# Editing a nanobody against a DUF1844 domain-containing protein

The target was a DUF1844 domain-containing protein from Thermodesulfobacteriota.

Target sequence: MTEERGFTVRDRRKVRPDGEGVREEPGAAGSSEPPRPTSLPPVDFTGFVVGLAQMALVHLGEVPDPSTGGVQRDLEQARHTIDILDLLREKTRGNLTADEDRLLETVTADLKWKFVRANRGA

Starting nanobody (VHH), numbered sequentially along the chain: QVQLQESGGGLVQPGGSLRLSCAASGLTFSDYIASWYRQAPGKERELVATTNTSGSQTQYADSVKGRFTISRDNAKNTVSLQMNSLKPEDTAVYYCNLERLSSARITEYWGQGTQVTVSS

Structure prediction before any mutation:
Amino acid sequence: MTEERGFTVRDRRKVRPDGEGVREEPGAAGSSEPPRPTSLPPVDFTGFVVGLAQMALVHLGEVPDPSTGGVQRDLEQARHTIDILDLLREKTRGNLTADEDRLLETVTADLKWKFVRANRGA
Amino acid sequence: QVQLQESGGGLVQPGGSLRLSCAASGLTFSDYIASWYRQAPGKERELVATTNTSGSQTQYADSVKGRFTISRDNAKNTVSLQMNSLKPEDTAVYYCNLERLSSARITEYWGQGTQVTVSS
Repeated sequence: MTEERGFTVRDRRKVRPDGEGVREEPGAAGSSEPPRPTSLPPVDFTGFVVGLAQMALVHLGEVPDPSTGGVQRDLEQARHTIDILDLLREKTRGNLTADEDRLLETVTADLKWKFVRANRGA
Repeated sequence: QVQLQESGGGLVQPGGSLRLSCAASGLTFSDYIASWYRQAPGKERELVATTNTSGSQTQYADSVKGRFTISRDNAKNTVSLQMNSLKPEDTAVYYCNLERLSSARITEYWGQGTQVTVSS
């Protein structure tokens, strides 16, 4: 029986290759500076949720802390991050796409599964 | 009020099979991680098998891998343990356990246990 290794969204992430919004042609004809985009990329709810999930996974000791390179378990911080996700689910109720709602539900359930097993001392 | 009722225990010969079942009421069963624990005389209670809220993920004690299978039916509010190739070492009281993490705490419920005896 293979244990769940955690949540990943690498293959299902929406990739935005747009090069920073609406672009003019390169300035070869009259300018030595490249054009700047006129807007920032849209905020991605999926990316936000995945970021919170990564924070919880670090605190669960499931992945290394990128700032230290080490694996450290801090169940109080893991629980706090999971509570943030629960709050987010409540505050966004009725205002998510079906895919967004499923993602938030799935990620939160996976983190709670990992938390409960870690809390048992396994 | 929450109730967990185990069933399916009994006396069986080595190599035999049993299926344990735990029926839950008074809670939203699909919110709970479900597990089976066991405690043999003179030993600490140990985790045997556990499954996530959907039943899509499982974990087993090394001593039972390949012989025991945990499953759940959220429509019937039950979790089951299929126990095959039973050994005298599997003799214990088996307990149903439900856990949920919510609002910074784990809520946990235990059944009263069912005896499994594996003996010639």

Nothing was measured in a laboratory: every structure and outcome here is a computed prediction.

## Trial 1: I106→V

The binder's I106, in CDR3, rested against target F115 and N119. Introducing valine was predicted to lower binding sharply. The shorter side chain only grazed both residues, suggesting that isoleucine's extra carbon was needed to reach them. The starting design remained the current lead.

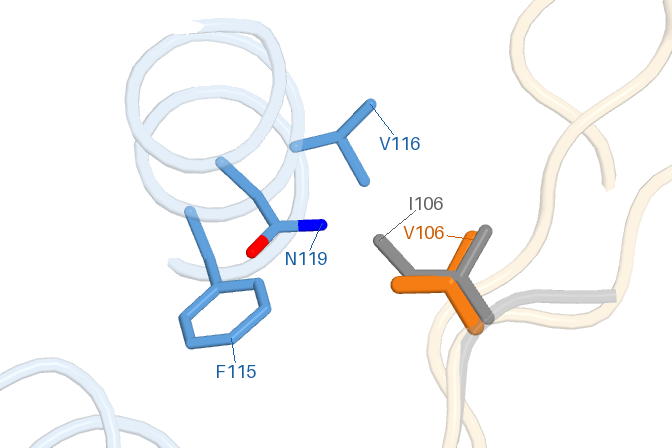
I106→V beside target F115, V116 and N119, with the old side chain in gray, the new one in orange and target residues in blue. Dashes in these pictures mark polar contacts in a single prediction; the text follows the consensus of the predictions, so the two can differ.

## Trial 2: E99→L

In CDR3, E99 lay against target V116 and formed a salt bridge with target R120. When it came to leucine, predicted binding got much worse. The variant could not be placed reliably on the target, probably because a hydrocarbon side chain cannot pair with arginine's positive charge.

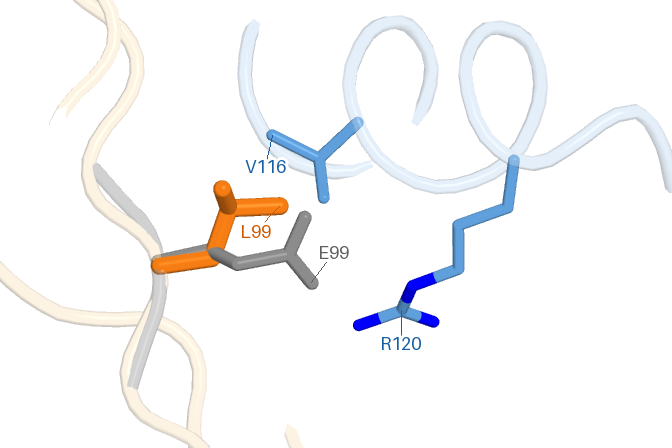
E99→L, overlaid on the earlier design's pose, with target V116 and R120.

## Trial 3: T50→R

T50, in CDR2, touched target W113 and hydrogen-bonded to target R120. The computed verdict on arginine was strongly destabilizing for binding. No dependable arrangement emerged, but a long, positive side chain may have both crowded the site and repelled R120.

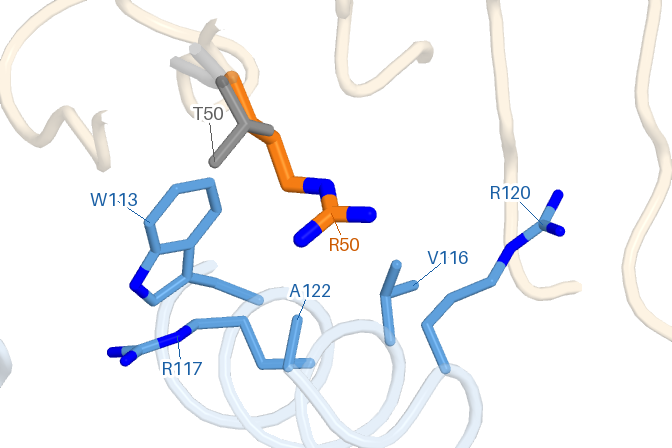
T50→R among target W113, V116, R117 and R120.

## Trial 4: T50→Q

The same threonine, adjoining target W113 and R120, became glutamine. This edit was predicted to lower binding greatly, and the docking was again uncertain. Glutamine is neutral and can hydrogen-bond, so excess length or the loss of threonine's hydroxyl would explain both replacements better than charge alone.

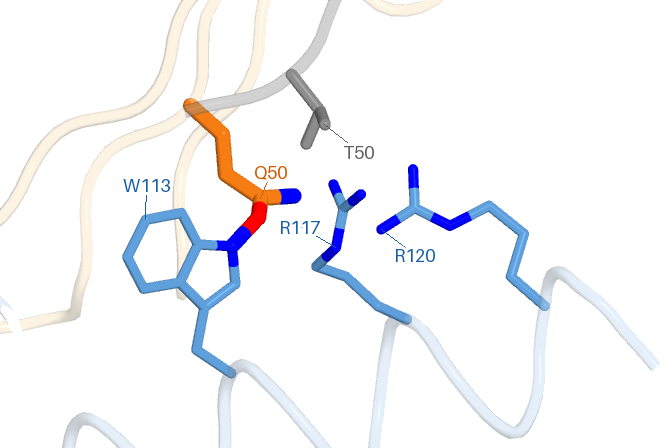
T50→Q near target W113, R117 and R120.

## Trial 5: N52→R

The binder's N52, also in CDR2, sat against target W113. With arginine there, modelled binding got far worse. The complex was too uncertain for its contacts to be read, though arginine may have been too large for the space beside the tryptophan ring.

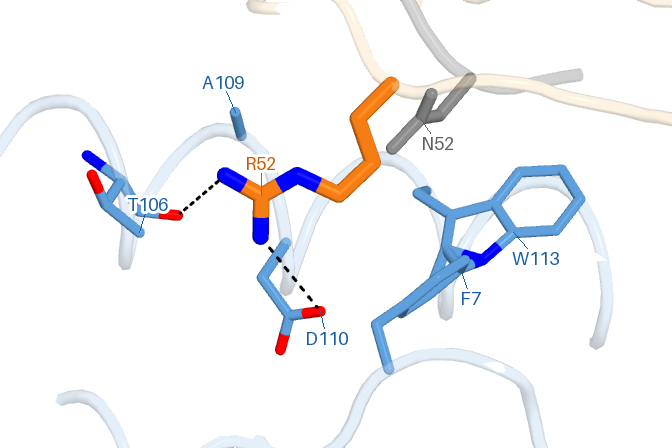
N52→R with target F7, T106, A109, D110 and W113.

## Trial 6: S35→L

In CDR1, S35 made a hydrogen bond to target R120. Leucine was judged highly destabilizing for predicted binding, and no trustworthy placement was found. It presumably removed a polar partner from R120 while adding bulk. The starting design was still the current lead.

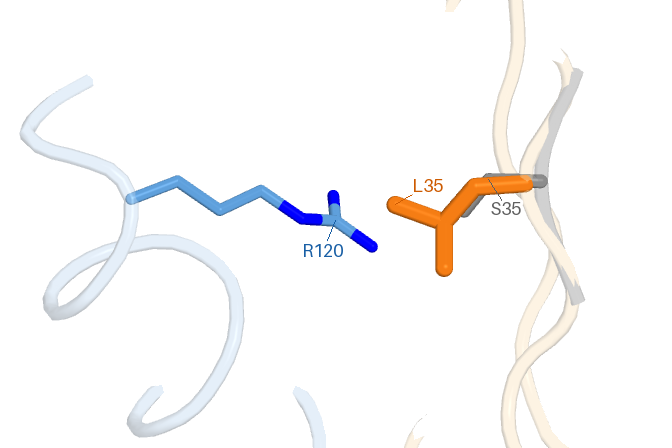
S35→L, superimposed on the earlier design's pose, next to target R120.

## Trial 7: L101→Y

L101, in CDR3, nestled among target R79, I82, K112 and F115, with a backbone hydrogen bond to K112. Introducing tyrosine was predicted to raise binding.

Y101 kept the same packing partners. The bond to K112 disappeared, but Y101 hydrogen-bonded to target D83 and the backbone of R79, and the binder's I106 gained contact with target V116. Tyrosine probably suited this partly polar site because it combines a ring for packing with a hydroxyl for hydrogen bonding. The variant became the current lead, and Y101 was carried forward.

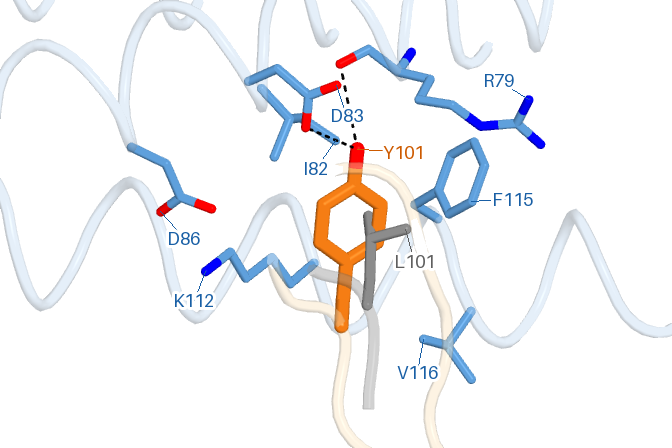
L101→Y among target R79, I82, D83, K112 and F115.

## Trial 8: I33→Y

The binder's I33, in CDR1, leaned on target W113 and V116. When it came to tyrosine at this position, predicted binding got much worse.

Y33 retained those contacts and reached target K112, while binder Y101 gained contact with V116. However, hydrogen bonds were lost from binder T50 to target R120, binder Q57 to target W113, and Y101 to the target's R79 backbone. The bulky ring seemingly added packing at the expense of polar geometry elsewhere.

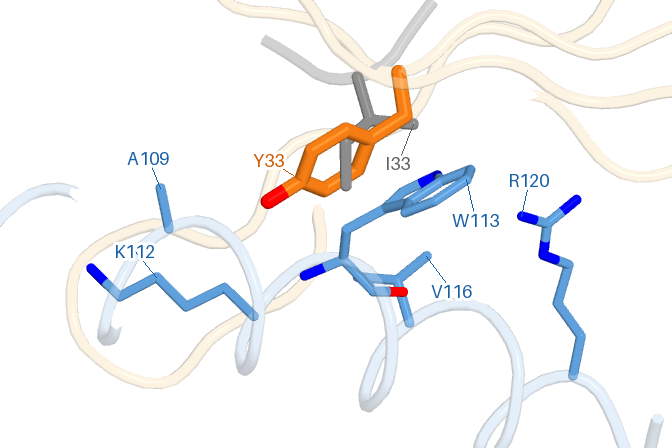
I33→Y beside target K112, W113, V116 and R120.

## Trial 9: I33→V

The same isoleucine, against target W113 and V116, was shortened to valine. The computed verdict was severely destabilizing for binding, with no reliable bound arrangement. Since both a larger and a smaller residue fared badly, the site probably demanded a close match in shape. I33 was kept.

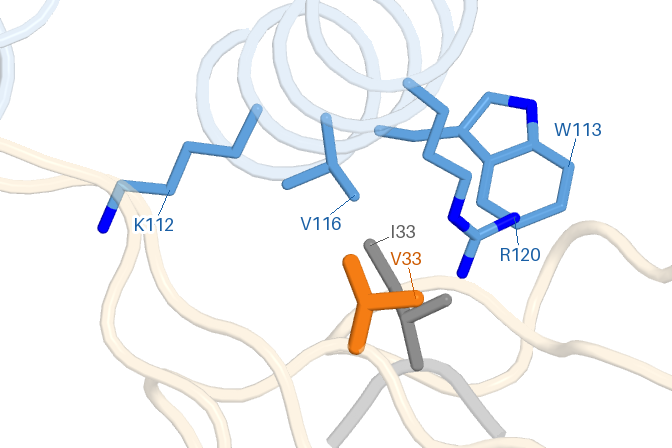
I33→V beside target K112, W113, V116 and R120.

## Trial 10: E99→N

The binder's E99, which contacted target V116 and paired with target R120, became asparagine. Introducing this amide was predicted to lower binding steeply, and it left the nanobody's position unresolved. Together with the leucine result, this suggested that glutamate's charge, its reach or both mattered, and that polarity alone was insufficient.

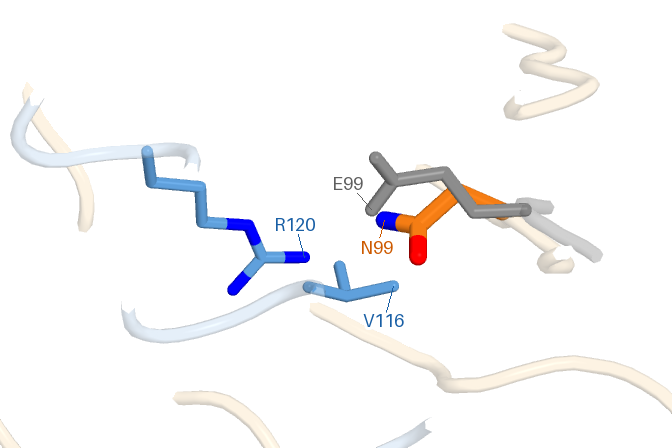
E99→N with target V116 and R120.

## Trial 11: Q57→F

In the current lead, Q57 of CDR2 both touched and hydrogen-bonded to target W113. With phenylalanine, expected binding got far worse. No convincing complex emerged to explain the drop, although a rigid ring may have fitted poorly where a flexible, polar side chain had been.

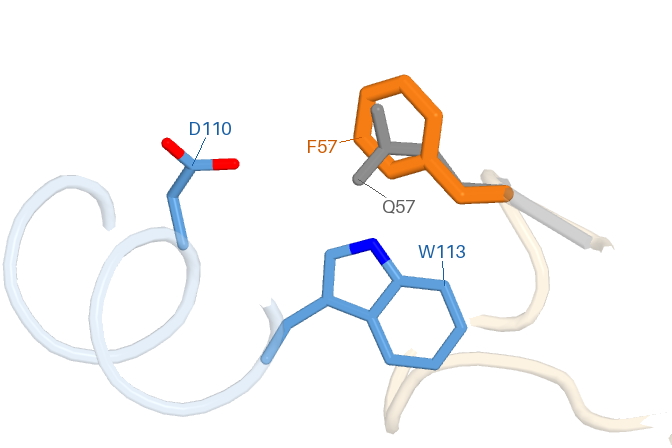
Q57→F, overlaid on the earlier design's pose, with target D110 and W113.

## Trial 12: I106→V

The edit from trial 1 was repeated with Y101 present, where the binder's I106 contacted target F115, V116 and N119. This time the computed verdict was roughly neutral for binding, and the current lead kept isoleucine.

V106 no longer pressed against N119 but held on to F115 and V116. Y101 may have seated CDR3 well enough to tolerate the shorter side chain. An edit's effect can thus depend on the sequence around it.

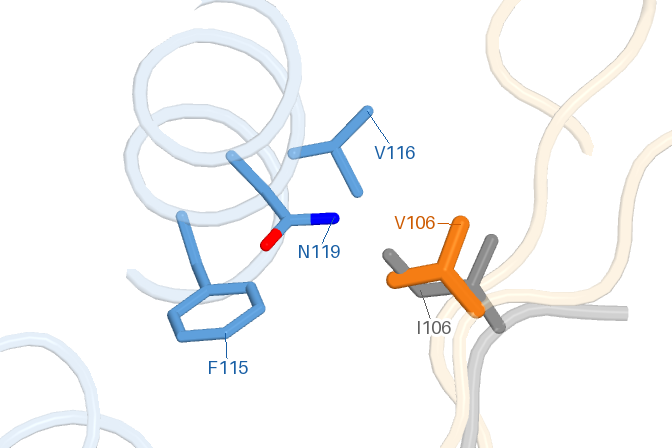
I106→V next to target F115, V116 and N119.

## Trial 13: Q57→Y

The binder's Q57, hydrogen-bonded to target W113 and lying against it, became tyrosine. Introducing this ring was predicted to lower binding greatly.

Y57 touched target D110 and W113 and hydrogen-bonded to D110, but the nanobody moved on the target. Binder S103 gained a backbone hydrogen bond to target R79, and binder E108 a salt bridge to target R120. Meanwhile binder S35 and T50 lost their hydrogen bonds to R120, and binder A104 its packing against R79. Like phenylalanine, tyrosine seemed incompatible with the original fit, and the new contacts apparently did not compensate.

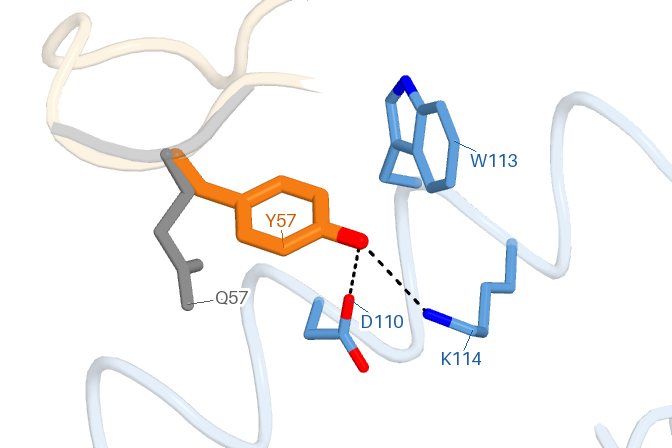
Q57→Y, with the old binder overlaid on the new pose, near target D110, W113 and K114.

## Trial 14: T51→Q

T51, in CDR2, made only glancing contact with target W113. When it came to glutamine, predicted binding got worse, and T51 was retained. Q51 was equally peripheral, and binder Q57 gained a hydrogen bond to target D110, so the contacts did not explain the decline.

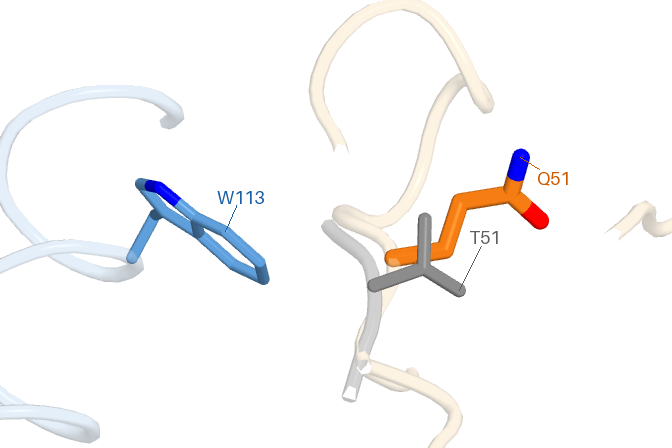
T51→Q near target W113.

## Trial 15: Q57→E

The binder's Q57, still touching and hydrogen-bonded to target W113, became glutamate. The computed verdict was stabilizing for binding, and the variant became the current lead.

E57 stayed against W113 without the hydrogen bond, and lay close to the similarly negative target D110. Glutamate has nearly glutamine's shape, which may be why it fitted where the aromatic rings did not. The contacts left the improvement itself unexplained.

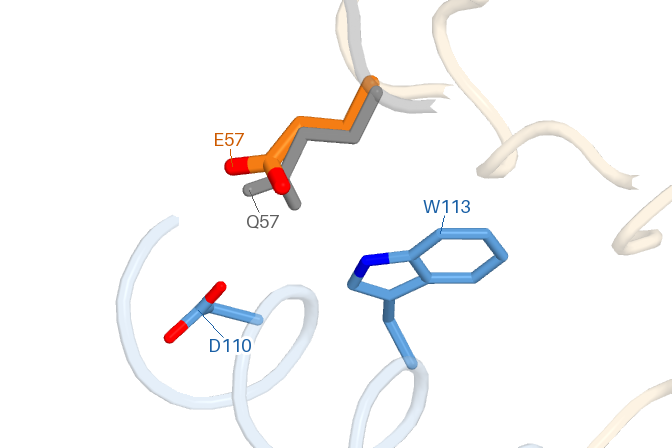
Q57→E beside target D110 and W113.

## The final design: L101→Y + Q57→E

The best design carried L101→Y + Q57→E. Its predicted binding was far better than that of the starting nanobody, and its interface was modelled with confidence.

Final sequence: QVQLQESGGGLVQPGGSLRLSCAASGLTFSDYIASWYRQAPGKERELVATTNTSGSETQYADSVKGRFTISRDNAKNTVSLQMNSLKPEDTAVYYCNLERYSSARITEYWGQGTQVTVSS

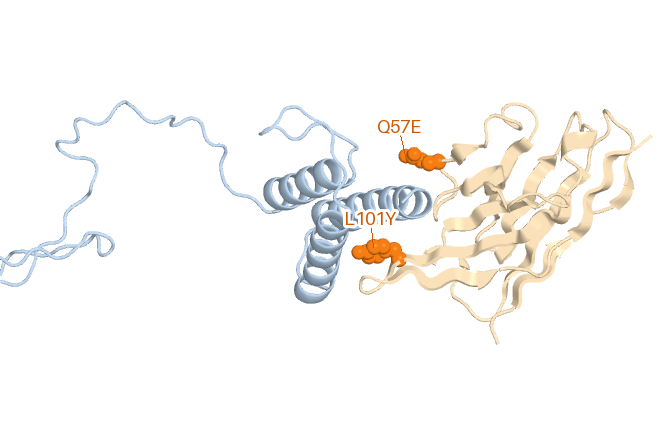
The whole final complex, with the target in pale blue, the binder in pale orange and the side chains from L101→Y + Q57→E as orange spheres.

## What this target wants from a binder

The predictions favored a binder that supplied polar partners for R120 on the target's helical surface. Binder S35 and T50 provided small hydroxyl side chains, and E99 a negative charge. Nearby, binder Q59 hydrogen-bonded to target R117 in the final design, though it was never varied.

Against target W113 and V116, the predictions preferred isoleucine at binder position 33. The compact binder N52 also lined W113, as did position 57, where glutamate did best. In CDR3, they favored tyrosine at 101 for both packing and hydrogen bonding around target R79, I82 and D83. Binder position 106 suited a branched hydrophobic residue against target F115, with valine tolerated only alongside Y101.

The predictions argued against longer side chains at binder positions 35, 50, 51 and 52, neutral replacements at 99, aromatic rings at 57 and a change of size at 33. Above all, they favored keeping the polar network around target R120 intact, even over gaining contacts elsewhere.